Designing a nanobody against a Bacteroidota host attachment protein

Target, the host attachment protein: MTRNMGIWIDGSKAVIIELNGDEAIIQEVLANVDYRERIPGEGKNAAGFGNQYFDMEHRKEHRIQDQRKHFLDNVRTHALSADQLVVFGPAGTKTELEKMFRLDHIMAGKLLAVHTAPVMTHNQMTAWIRKYFKNTHVEL

Starting nanobody, numbered sequentially along the chain: EVQLVESGGGLVQTGDSLRLSCAASGSDISGLLMAWFRQAPGKQRELVARVGASGNTKYADFAKVRFTISRDTAKQTVYLQMSSLRPEDTAVYYCAVVEIFDLYWGQGTQVTVSS

Predicted starting complex, target first:
Amino acid sequence: MTRNMGIWIDGSKAVIIELNGDEAIIQEVLANVDYRERIPGEGKNAAGFGNQYFDMEHRKEHRIQDQRKHFLDNVRTHALSADQLVVFGPAGTKTELEKMFRLDHIMAGKLLAVHTAPVMTHNQMTAWIRKYFKNTHVEL
Amino acid sequence: EVQLVESGGGLVQTGDSLRLSCAASGSDISGLLMAWFRQAPGKQRELVARVGASGNTKYADFAKVRFTISRDTAKQTVYLQMSSLRPEDTAVYYCAVVEIFDLYWGQGTQVTVSS
């Protein structure tokens, strides 16, 4: 039996829905990306002020990129069981996932499409995925 | 709104090859599932081949050996290379894009294979 999967994804989470016959198995992967700046200390003098701000911006950017990579790697891990998959969502995170999957020999063979889609409930996501794979059924 | 225009059909003889093209405009098809279907007179429209966002392909059994689907993302174009054509391949060939809930079709291109 072909394992069909849909991944709804935005900047905060991915909802992974595997169709298994009449059942749907739903898993949620949280991004846990902290965009807030963290201040390491206080009482600093004016002489180091400018360099300290540049260093903080650099560390913040690296931390955010690492957290996003970890999030997308987790999504990949949950998607390994799929034979065919579609990715959908409202924002640019789906495009990041698409790029990662296209460069991944295993995942590239599974990826059918990437679609723009709004924020929706788990029931709406499941219905969209069932209809999508019904429409793409290619066996005679 | 995506628009699909097929071309490359015609009258050919048994054993010939033919390359069909499907040009997309109005929307970016790079991340979408694309397909070729065909419909012979008096028959239902049937899938020939499909190609996914990453270039992954799947074929109907009658097409696995003789037909090749491909896409050129930069040109927004999908191809069907048909070889060793037979009279039973005579049909209107349609390009389709798979949206979330709908298939969108081109107008079709006629392929006629004579004995």

All structures and binding outcomes here are computer predictions, not measurements.

1. Problem: Is the p.Ser54Asp mutant predicted to bind more poorly than the reference, the best design so far? Solution: Yes, far more poorly. Ser54 in the nanobody's CDR2 rests against target Ala108, but with aspartate the model cannot place the binder reliably. A charge is probably unwelcome beside this nonpolar side chain.

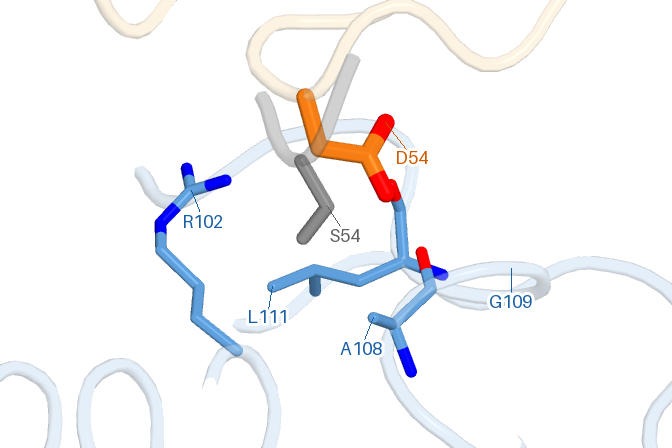
p.Ser54Asp near target Arg102, Ala108 and Leu111, with the old side chain gray, the new one orange and target residues blue. Throughout, dashed lines are the polar contacts of just the one model drawn; the description keeps to bonds found in a majority of the models.

2. Problem: Is predicted binding lost with p.Gly52Phe? Solution: Yes, it declines steeply. Gly52 in CDR2 only grazes target Leu111 and Leu112, and phenylalanine leaves no trustworthy binding mode. There may be no room for a large side chain.

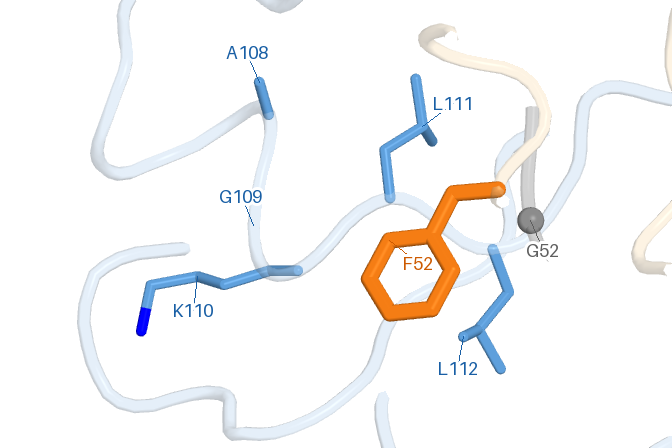
p.Gly52Phe beside target Leu111 and Leu112.

3. Problem: Does p.Gly31Ala+p.Gly52Arg confer improved recognition in the model? Solution: No, recognition worsens greatly. Gly31 in CDR1 makes a backbone-to-backbone hydrogen bond with target Val114, whereas the mutant has no dependable placement. Crowding at position 52 would fit the previous mutant, but these two mutations cannot be judged separately.

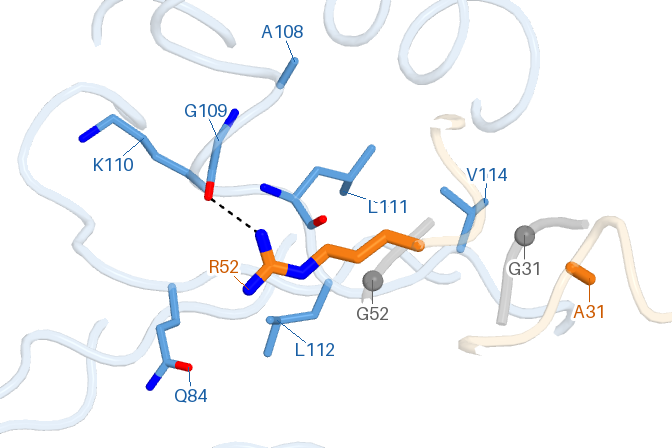
p.Gly31Ala+p.Gly52Arg with target Leu111, Leu112 and Val114.

4. Problem: What is the predicted effect of p.Leu32Phe on binding? Solution: Neutral. Either side chain at this CDR1 position lies against target His115, so the ring finds no new partner. Elsewhere, binder Asn56, Val98 and Phe101 lose contact with target Leu111, Tyr132 and Trp128 respectively, at no evident cost.

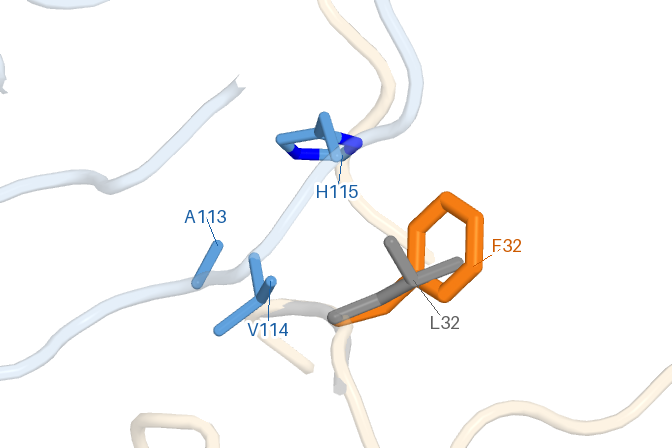
p.Leu32Phe next to target Val114 and His115.

5. Problem: What happens to predicted binding if we go with p.Val98Ser? Solution: It gets much weaker. Val98 in CDR3 nestles against Tyr132 and Thr136 on a target helix; with serine, the arrangement of the complex becomes uncertain. The smaller, polar side chain probably gives up a snug hydrophobic fit.

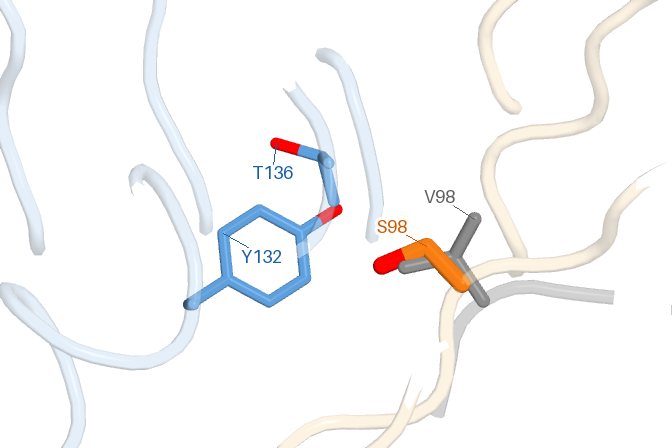
p.Val98Ser facing target Tyr132 and Thr136.

6. Problem: Is p.Ser54Met expected to be a poorer binder than the reference? Solution: No, an equivalent one. Methionine reaches beyond target Ala108 to Arg102 and Leu111, and binder Asn56 gains a hydrogen bond to the Ala108 backbone. However, the backbone of binder Ala53 loses its bond to target Arg102, which may cancel those gains.

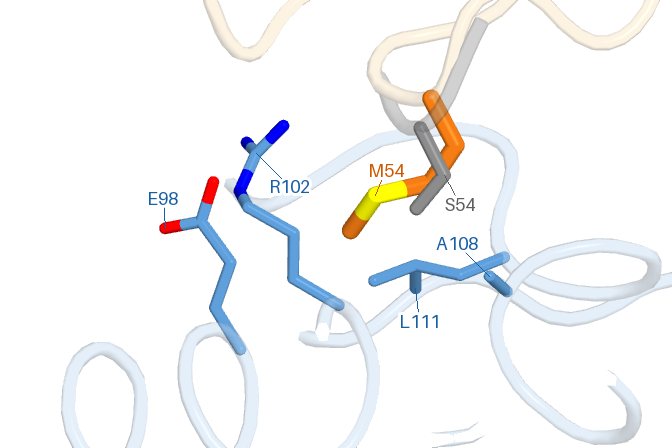
p.Ser54Met among target Arg102, Ala108 and Leu111.

7. Problem: Is predicted binding lost with p.Gly31Ser+p.Glu99Asn? Solution: No, it is gained, and this mutant becomes the reference. Ser31 keeps the backbone bond to target Val114 and adds a hydrogen bond to target Glu98. In CDR3, Glu99 brushes target His115 and Tyr132, while Asn99 brushes only His115. Binder Leu32 eases off His115, and binder Arg71 comes near the like-charged target Arg102. The new bond plausibly helps, though neither mutation is tested alone.

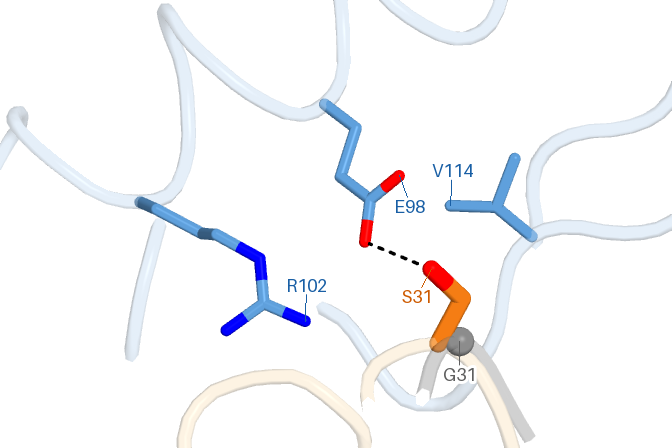
p.Gly31Ser with target Glu98, Arg102 and Val114.

8. Problem: Does p.Ser31His confer improved recognition in the model? Solution: Yes, recognition improves, and the mutation is carried forward. Histidine retains the bonds to target Glu98 and Val114 and also presses against Glu98. The backbone of binder Phe101 gains a bond to target Lys131. A ring that offers both a hydrogen bond and contact surface seems to suit this glutamate.

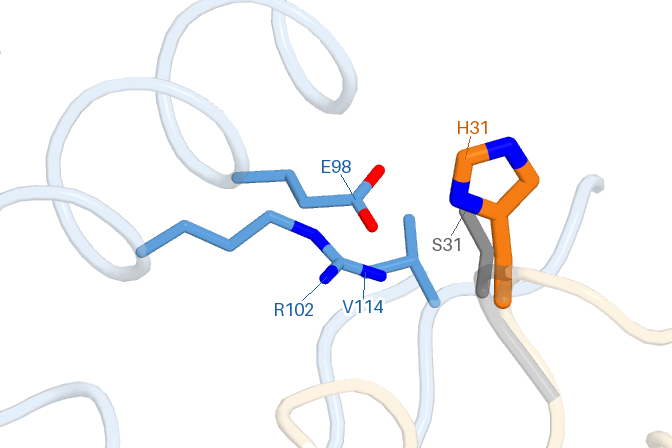
p.Ser31His with target Glu98, Arg102 and Val114.

9. Problem: How is p.Val98Leu predicted to affect binding? Solution: Negatively. Leucine meets the same target residues as valine, Tyr132 and Thr136. Binder Phe101 trades its backbone bond to target Lys131 for packing, and binder Leu47 gains contact with target Val138. Since serine also does worse, the site appears to want valine's compact, branched shape as well as its nonpolar character.

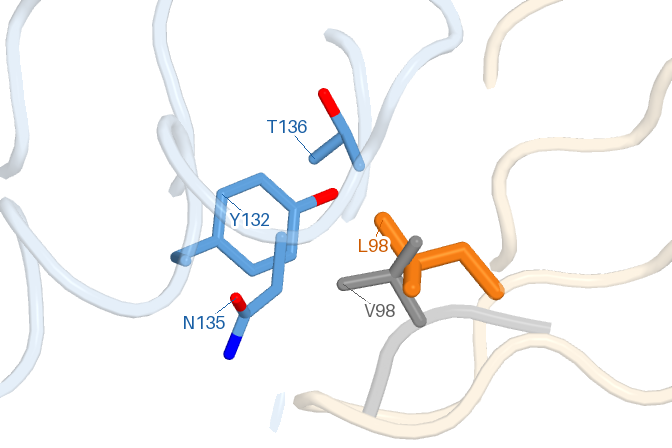
p.Val98Leu near target Tyr132, Asn135 and Thr136.

10. Problem: What happens to predicted binding with p.Ala53Ser+p.Asp102Tyr? Solution: Nothing really; it is roughly unchanged, and the reference stays. Position 53 in CDR2 bonds to target Arg102 and Leu112 through its backbone, which serine does as well as alanine. Binder Asp102 in CDR3 skims target Asn135, and tyrosine finds no lasting partner. Binder Leu33 shifts from target Thr136 to Val138, which binder Leu47 also contacts, and binder Phe101 swaps its bond to target Lys131 for packing.

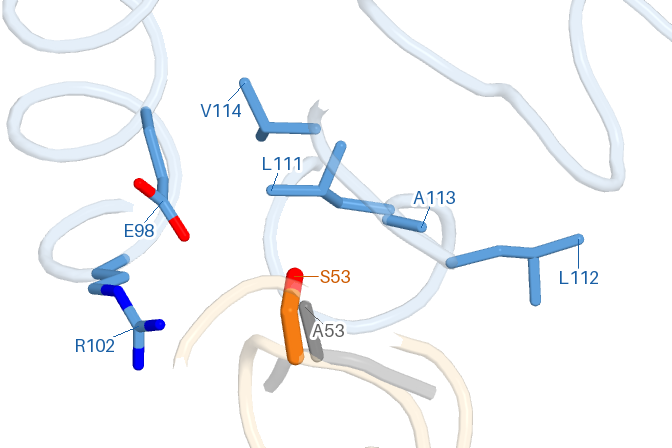
p.Ala53Ser beside target Arg102, Leu111 and Leu112.

11. Problem: Is p.Arg50Met expected to be a poorer binder than the reference? Solution: Yes, a much poorer one. Arg50 in CDR2 hydrogen-bonds to Gln84 on a target strand. Methionine lacks that bond and merely grazes target Thr136, suggesting that arginine's polar tip matters.

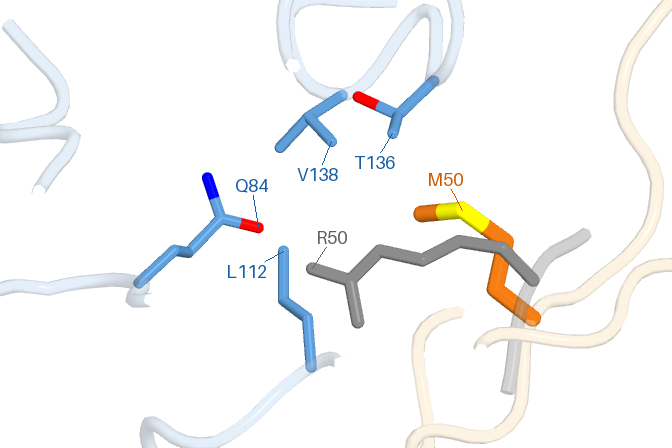
p.Arg50Met with target Gln84, Thr136 and Val138.

12. Problem: Is predicted binding lost with p.Ser54Trp? Solution: Yes, it falls sharply. Tryptophan leans on target Arg102 instead of Ala108, and the backbones of binder Ser30 and Ala53 both lose their bonds to that arginine. Binder Asn56 also loses its packing against target Gly109. The rigid ring probably disrupts a site that flexible methionine can adapt to.

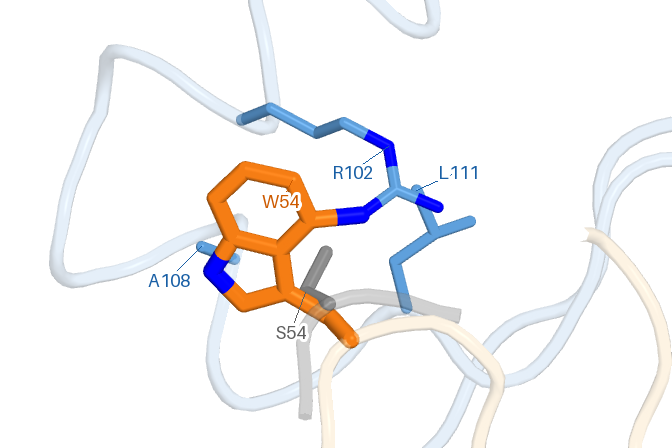
p.Ser54Trp among target Arg102, Ala108 and Leu111.

13. Problem: Does p.Arg50Phe confer improved recognition in the model? Solution: No, recognition is far worse. Phenylalanine settles against target Leu112, Val138 and Leu140 but gives up the bond to target Gln84. Hydrophobic contact apparently cannot replace that polar link.

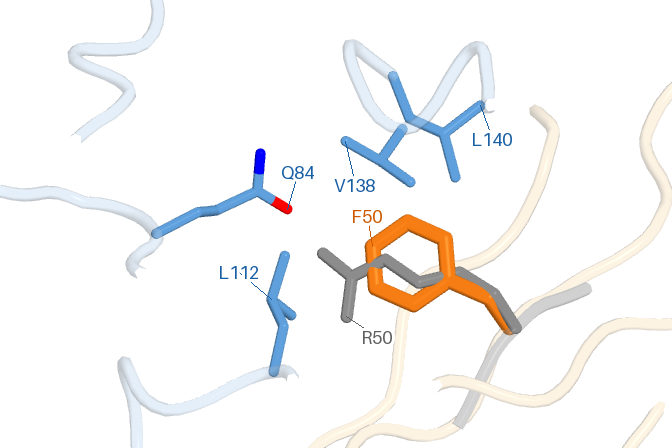
p.Arg50Phe with target Gln84, Leu112, Val138 and Leu140.

14. Problem: What is the predicted effect of p.Leu103Gln? Solution: Negative. Leu103 in CDR3 only brushes target Asn135, whereas glutamine hydrogen-bonds to its backbone. Meanwhile, binder Leu33 loses its packing against target Leu112. That loss may outweigh the new bond, but the contacts do not settle the cause.

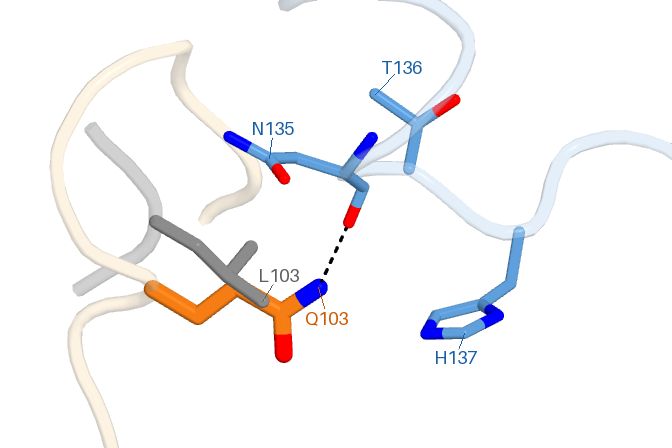
p.Leu103Gln near target Asn135, Thr136 and His137.

15. Problem: What happens to predicted binding if we go with p.Ser54Ala? Solution: It improves, making this mutant the reference. Alanine keeps serine's contact with target Ala108 and adds Leu111. Binder Leu47 gains contact with target Val138, while binder Phe101 loses its bond to target Lys131. A methyl group likely suits this nonpolar patch and, unlike methionine or tryptophan, leaves the bonds to target Arg102 intact.

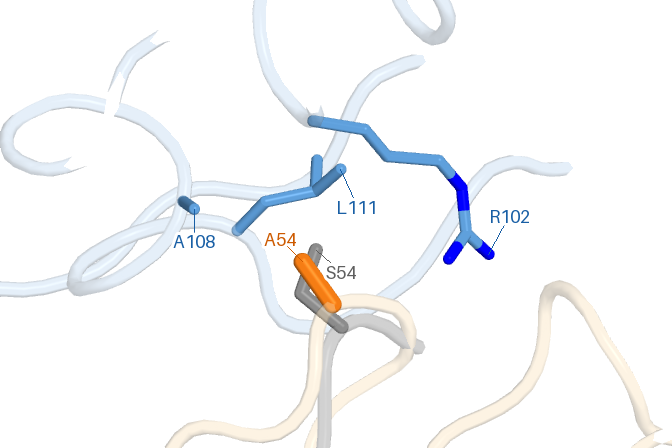
p.Ser54Ala among target Arg102, Ala108 and Leu111.

16. Problem: Is p.Leu32Pro expected to be a poorer binder than the reference? Solution: Yes, by a wide margin. Leu32 lightly touches the target from Leu112 to His115, and proline does likewise except at Val114. Binder Ala53 gains packing against target Leu111 and Ala113, but binder Ser30 loses its bond to target Arg102, and binder Leu47 leaves target Val138. Because phenylalanine is tolerated here, proline's constrained backbone is the likely problem.

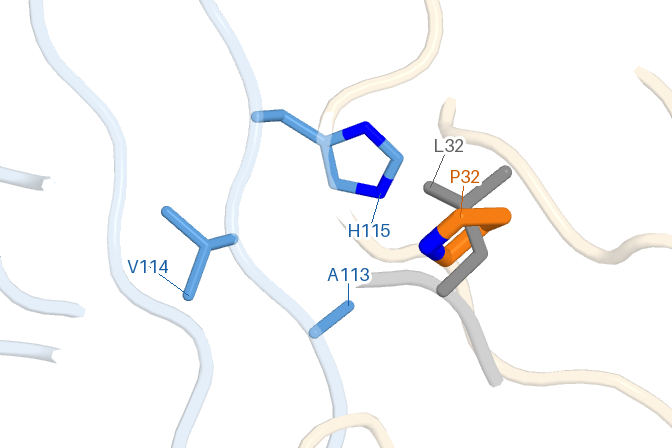
p.Leu32Pro alongside target Ala113, Val114 and His115.

The best design is mutant 15, which carries p.Gly31His+p.Ser54Ala+p.Glu99Asn relative to the start and is predicted to bind far better, with a confidently modelled interface.

Final sequence: EVQLVESGGGLVQTGDSLRLSCAASGSDISHLLMAWFRQAPGKQRELVARVGAAGNTKYADFAKVRFTISRDTAKQTVYLQMSSLRPEDTAVYYCAVVNIFDLYWGQGTQVTVSS

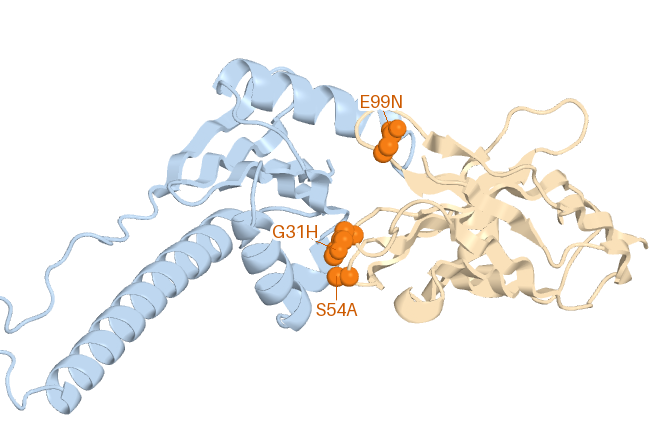
The final complex, with the target pale blue, the binder pale orange and side chains that differ from the start shown as orange spheres.

The predictions favor a binder whose backbone hydrogen-bonds to target Arg102, Leu112 and Val114, using positions 30, 31 and 53. Among binder side chains, they favor histidine at 31 for target Glu98, arginine at 50 for target Gln84, a small nonpolar residue at 54 for target Ala108 and Leu111, and valine at 98 for target Tyr132 and Thr136. Binder Ile100 and Phe101, never varied, supply hydrophobic cover for target Trp128 and its surroundings.

In the binder, the predictions argue against bulk at 52, aspartate or tryptophan at 54, nonpolar replacements at 50, serine or leucine at 98, proline at 32 and glutamine at 103. Added contacts seem to pay off when the existing hydrogen bonds to target Gln84 and Arg102 survive, though that alone does not guarantee a gain.